The target is a bacterial ester cyclase, and the binder is a helical minibinder of 94 residues.

Target sequence: MTTEANKAVVQAFYDAINRREFDLLAQYCHSDLKFYHQMDTPHHGVEGFVASEKQNFDAFDDWTMPIVELIAEGDKVAAYLVFQGIHSGLHQGVPATGKKLRFSLLMLLTLKDGKIIEKRAHFDRMDIRNQLA

Starting binder sequence: SSKLKKQIKELRKLLKGDEKIFKEALKLIEFAKKVKLSEVDALAEEAKEFEDKVADKPKSYKKGASLLFAIILDNLTEEQKEKFLDKQAELSSF

A model of the two together, with the target as the first chain:
Amino acid sequence: MTTEANKAVVQAFYDAINRREFDLLAQYCHSDLKFYHQMDTPHHGVEGFVASEKQNFDAFDDWTMPIVELIAEGDKVAAYLVFQGIHSGLHQGVPATGKKLRFSLLMLLTLKDGKIIEKRAHFDRMDIRNQLA
Amino acid sequence: SSKLKKQIKELRKLLKGDEKIFKEALKLIEFAKKVKLSEVDALAEEAKEFEDKVADKPKSYKKGASLLFAIILDNLTEEQKEKFLDKQAELSSF
């Protein structure tokens, strides 16, 4: 697949998330999907991934997470996103605070045969924890 | 304490009187009250299991999970809280 085609897949994936179309995410994923909650701790499976994504975003009201930058080389796509939302539910052990949360993320995705086969998310957990304190 | 009693009363209400789930929440609260630092990861894992168990239940159960975690955190030392939250991030996606 070309780098432009890989970027288009990643763009469509995050567009579907921003539309709350979580039932559609599986079509962008390779059946051998591997994803990371924590650096170096892999998890496997598309169904669990989609459920985990939905649960995470369900902790927030009025949220958005647009792609700000999208770059690709080889089978890799890096997506720089900005999340913002209202902390209305339990998130990563932090009870609902009602506070506004805004932070940037860098996602590193690997594509195979036009599908996302690996996803790593990088962001500052301490920044999030401090904003929600 | 008076604060804890009020929180437990609200927790029972949010869990819709589901006695089995409420008893599980109470066990986690008792665990948190006497947890040793070496046991904090186990507490975090059990609390995550509770959160996952109620994920498909009505919205009030999710509010109950949020309150349960607030109660747990209130019973931890600063060092225990830091370890608990680090484990929660490891167990959760973004």

The site includes a target loop running from G89 to A96, a helix bearing R125 and R129, and a largely hydrophobic pocket lined by F57, F83, F103, L105 and F123. The binder faces the loop with helix 4 and the arginines with helix 5, while its last residue, F94, sits in the pocket.

All structures and binding outcomes here are computational predictions, and none comes from an assay. Each mutant carries one swap in the binder and is compared with the working design, the best version up to that point.

## Mutant 1: F69W

The predicted effect of F69W, in helix 4, is negative. The phenylalanine rests against target L90 and G93. Tryptophan keeps those contacts and reaches P95, but binder Q88 loses touch with target Q92. The larger ring may fit awkwardly and displace its neighbours, so an added contact need not be a gain. F69 stays.

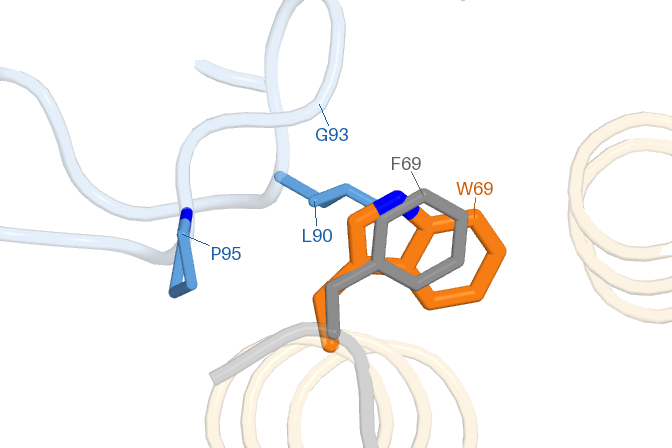
F69W beside target L90, G93 and P95, with the old side chain gray, the new one orange and target residues blue. In every panel, a dashed line is a polar contact in that particular model; the text goes by what most predictions agree on, which may be fewer bonds.

## Mutant 2: A70K

A70K, next along helix 4, is predicted to be tolerated, with no real change in binding. Alanine and lysine both lie against target P95. Proline offers a nonpolar ring and nothing for a charge to pair with, so the extra length probably contributes little. The working design keeps A70.

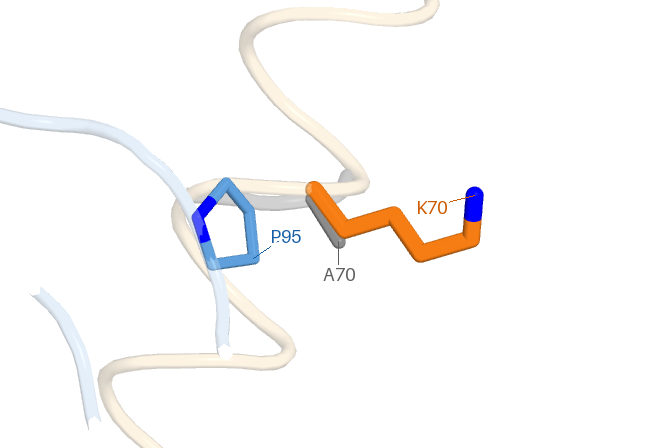
A70K next to target P95.

## Mutant 3: S93A

Computed binding holds steady with S93A, in the binder's tail. The serine touches target H37 and hydrogen-bonds to S52. Alanine still touches H37 but, lacking a hydroxyl, gives up the S52 bond, and a backbone hydrogen bond with target Q92 is replaced by one with N56. The tail seems able to settle in more than one way. The swap is not kept.

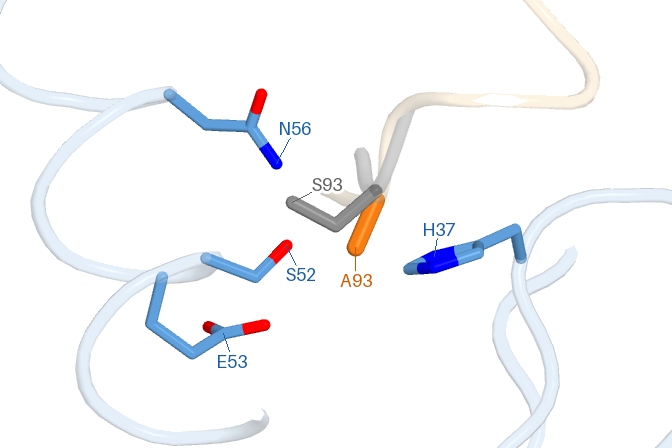
S93A among target H37, S52, E53 and N56.

## Mutant 4: D52N

With D52N in helix 3, predicted affinity is essentially unchanged. Aspartate only grazes target Q55, and asparagine does the same. The swap removes a charge while preserving shape, which suggests that this peripheral charge matters little. D52 remains.

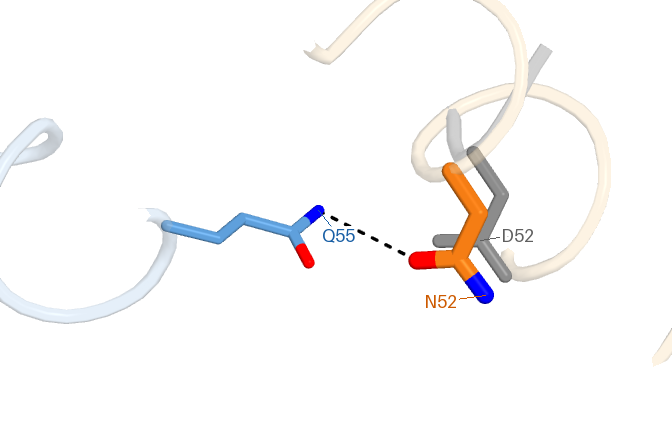
D52N near target Q55.

## Mutant 5: S66D

S66D, in helix 4, is predicted to be advantageous. The serine hydrogen-bonds to the backbone of target A96. Aspartate also bonds there and adds contact with P95. A carboxylate is a good acceptor for an exposed backbone NH, and this, together with a closer fit to the loop, may explain the gain. The mutant becomes the working design.

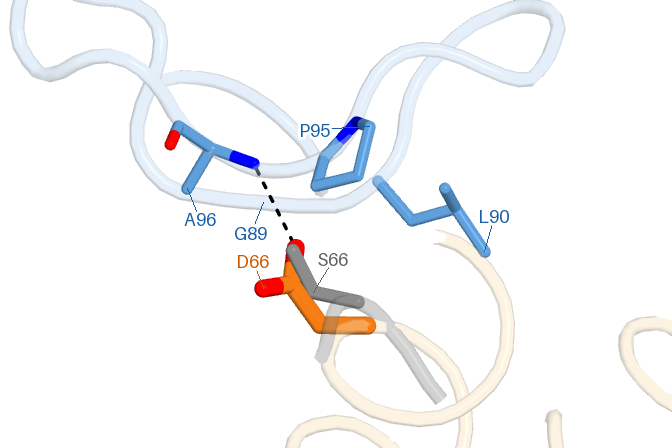
S66D beside target G89, L90, P95 and A96.

## Mutant 6: A70L

The swap A70L has a neutral predicted effect. Leucine meets target P95, just as alanine does, and finds no further partner. Like lysine, it fits without helping, so a methyl group appears to supply about as much as this spot can use. Alanine is retained.

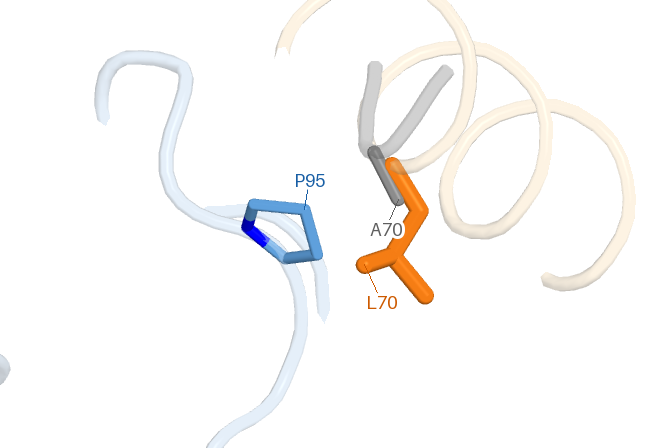
A70L against target P95.

## Mutant 7: D74K

D74K reverses a charge on helix 4, and computed binding stays about level. Neither side chain makes a lasting contact with the target, which probably explains the indifference. Farther away, binder S92 gains a backbone hydrogen bond with target H37, without evident benefit. The working design is unchanged.

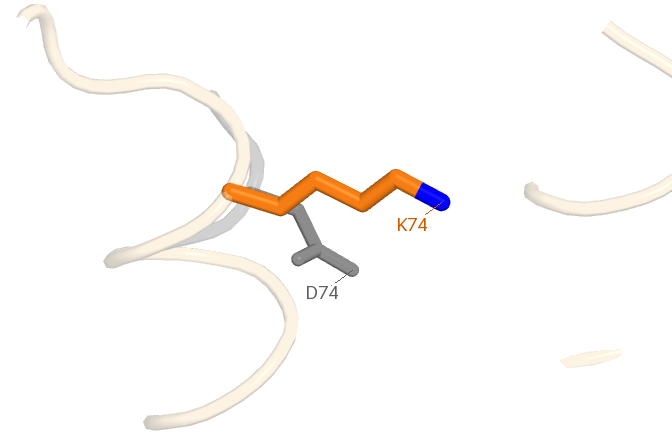
D74K, with no target residue close enough to be drawn.

## Mutant 8: D66E

Predicted affinity neither increases nor decreases appreciably with D66E. Glutamate preserves the aspartate's P95 contact and its hydrogen bond to the A96 backbone, and also lies against target G89 and A96. Elsewhere, binder L91 gains a backbone hydrogen bond with target H37, while binder A70 loses contact with P95. The shared carboxylate seems to matter more than the length of its arm. D66 stays.

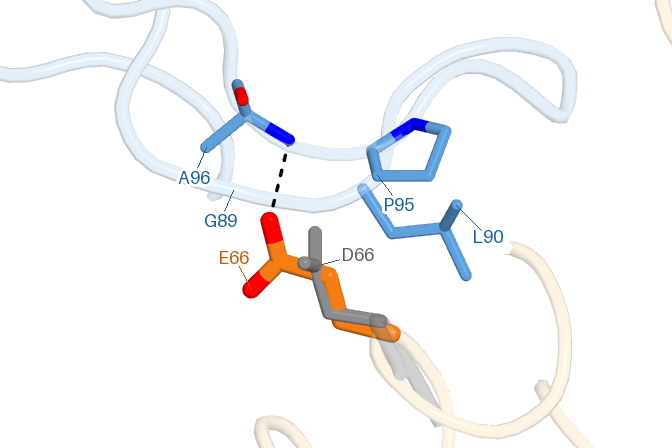
D66E alongside target G89, L90, P95 and A96.

## Mutant 9: L85D

Computed binding goes down with L85D, in helix 5. The leucine spans target G93 and R129, with a backbone hydrogen bond to R129 as well. Aspartate still touches R129 and forms salt bridges with it and R125, but loses the G93 contact and the backbone bond. Binder D86 also gains a salt bridge with R125, and binder S92 a backbone bond with target H37.

Charge pairing looks attractive here, yet burying a carboxylate costs it favourable interactions with water. The new bridges apparently cannot replace leucine's nonpolar fit, and L85 is kept.

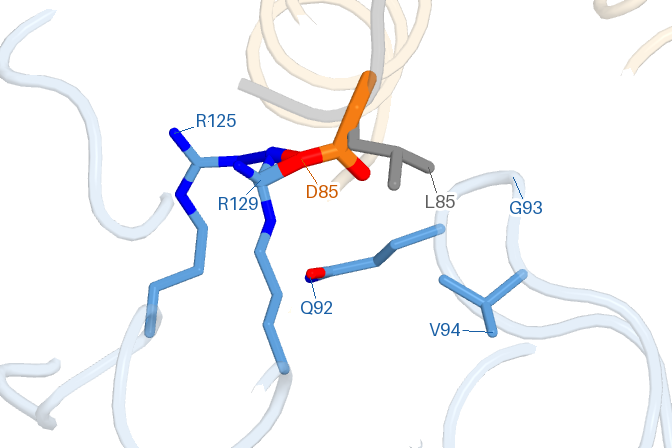
L85D among target Q92, G93, V94, R125 and R129.

## Mutant 10: F69L

F69L is predicted to be severely damaging. The phenylalanine covers target L90 and G93, whereas the leucine mutant cannot be placed reliably on the target, so its contacts cannot be read. Glycine leaves the backbone exposed, and a flat ring may cover it in a way that a branched side chain cannot. Hydrophobicity alone seems insufficient, and the working design keeps F69.

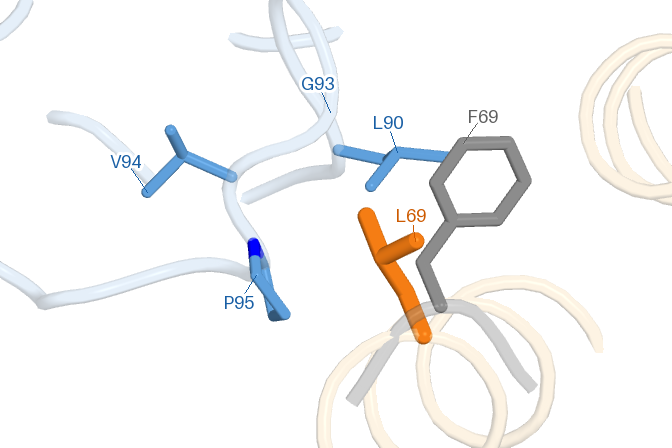
F69L with target L90, G93, V94 and P95.

## Mutant 11: Q88L

For Q88L, in helix 5, the predicted effect is negligible. Glutamine and leucine both lean on target Q92 and G93, and in the mutant binder A89 also reaches Q92. Since a polar and a nonpolar side chain of similar size do equally well, the contact probably depends little on the amide. Q88 remains.

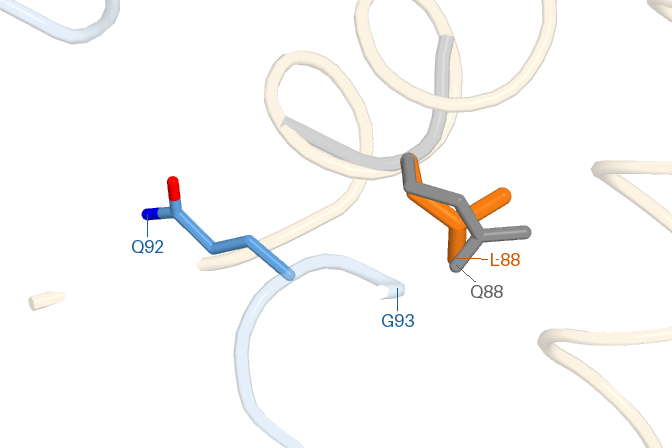
Q88L beside target Q92 and G93.

## Mutant 12: L85A

Predicted affinity decreases with L85A. Alanine loses the leucine's contact with target G93 and its backbone hydrogen bond with R129, which it now only brushes. Binder D86 gains a salt bridge with R125, but this does not make up the loss.

Alanine brings no charge, yet it falls short as aspartate does. The likely common cause is the missing nonpolar bulk between the target's loop and R129. Leucine is retained.

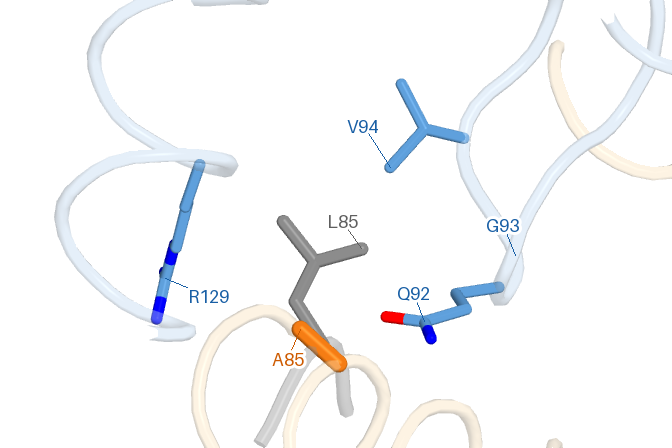
L85A near target Q92, G93, V94 and R129.

## Mutant 13: A65L

A65L, in helix 4, leaves computed binding much as it was. Alanine hardly reaches target L90, while leucine makes full contact. Binder D66 also gains contact with target A96, but binder E90 loses its contact with target M39. These changes may offset one another, or the added surface may simply be worth little. The swap is not carried forward.

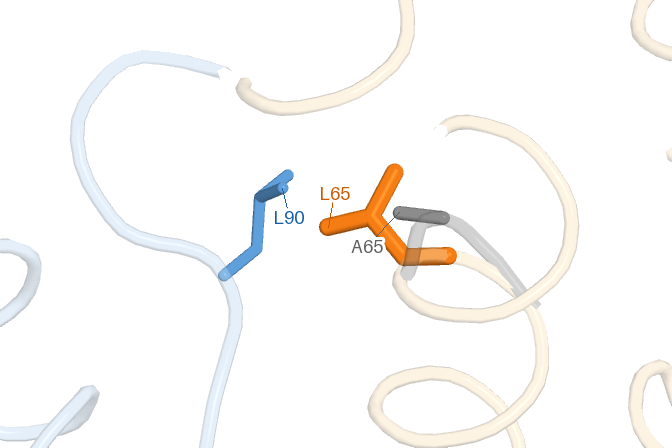
A65L next to target L90.

## Mutant 14: E51S

The helix 3 swap E51S is predicted to be tolerated, though without benefit. In the working design, the glutamate lies along target L90. The shorter serine only skims L90 and Q55. Weakening this contact has no clear cost, suggesting that it is a minor one at the rim. E51 stays.

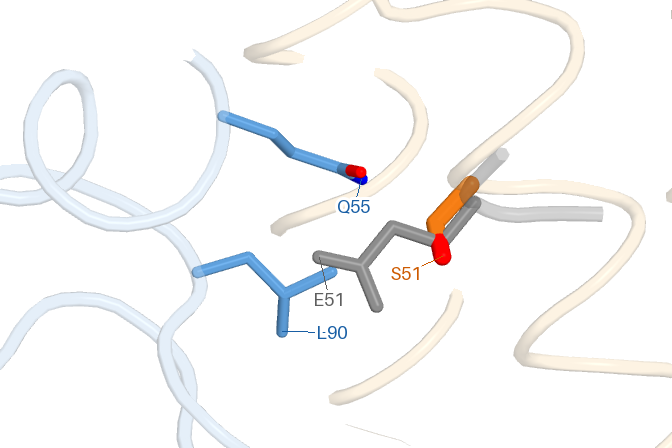
E51S near target Q55 and L90.

## Mutant 15: L91F

Predicted affinity increases with L91F, at the end of helix 5. Both leucine and phenylalanine make only glancing contact with target H37. The differences lie in the tail, where binder S92 gains a hydrogen bond to target Q92 and binder S93 loses its bond to target S52. The ring might alter how the tail sits, but the contacts do not clearly explain the gain. This mutant becomes the working design, now carrying S66D and L91F.

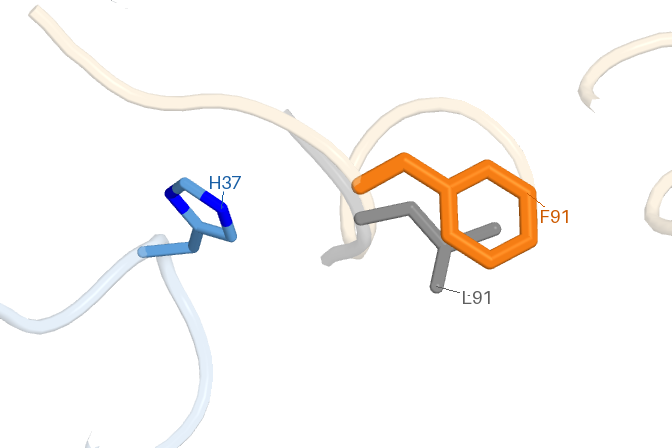
L91F near target H37.

## Mutant 16: S92Y

S92Y, in the tail, makes little difference to computed binding. Serine's hydrogen bond to target Q92 gives way to tyrosine's contacts with H91 and Q92, and binder F94 additionally touches target F60. A polar bond seems to have been traded for surface contact of similar value. The working design keeps S92.

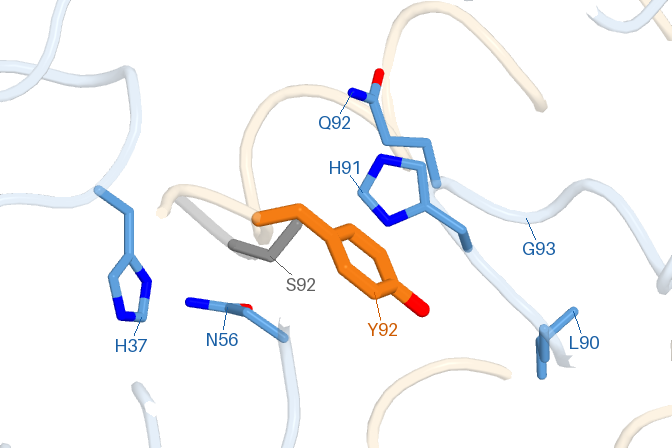
S92Y among target H37, N56, L90, H91, Q92 and G93.

## Mutant 17: F69Y

F69Y is predicted to be tolerated, with binding about the same. Tyrosine lies against target L90 and G93 just as phenylalanine does, and its hydroxyl finds no new partner. Taken with the tryptophan and leucine mutants, this points to a preference for a single six-membered aromatic ring. F69 is retained.

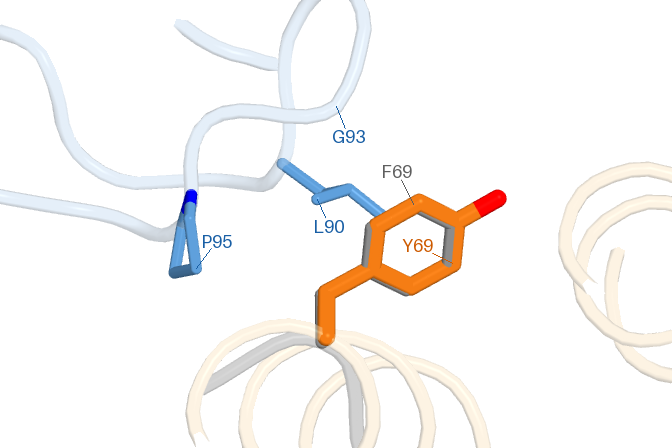
F69Y beside target L90, G93 and P95.

## What the target wants

The best design overall carries S66D and L91F. Its predicted binding is better than that of the starting design, and its interface is modelled with confidence.

Final binder sequence: SSKLKKQIKELRKLLKGDEKIFKEALKLIEFAKKVKLSEVDALAEEAKEFEDKVADKPKSYKKGADLLFAIILDNLTEEQKEKFLDKQAEFSSF

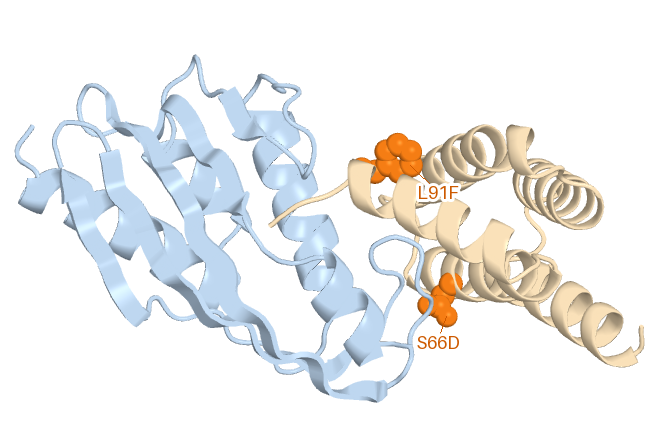
The final complex, with the target pale blue, the binder pale orange and the side chains that differ from the start as orange spheres.

The predictions favor a binder that fits closely around the target's G89 to A96 loop. Binder position 69 calls for phenylalanine or tyrosine over target L90 and G93. Position 85 does best, among the residues tried, with leucine spanning target G93 and R129. Position 66 favors aspartate or glutamate, which hydrogen-bond to the target's A96 backbone and rest against P95. Phenylalanine is preferred to leucine at binder position 91, for reasons that remain unclear.

In the final model, binder F94 occupies the hydrophobic pocket, binder D86 pairs with target R125 and R129, binder K62 pairs with target D58, and binder L73 rests on target P95. These residues suit their surroundings chemically, but none is swapped here, so their importance is untested. Binder positions 51, 52, 65, 70, 74, 88, 92 and 93 accept the swaps tried with little predicted change.

The predictions argue most strongly against replacing the ring at position 69 with leucine. They also disfavor enlarging it to tryptophan, and exchanging L85 for a small or acidic residue, even when the exchange brings new salt bridges with the target's arginines.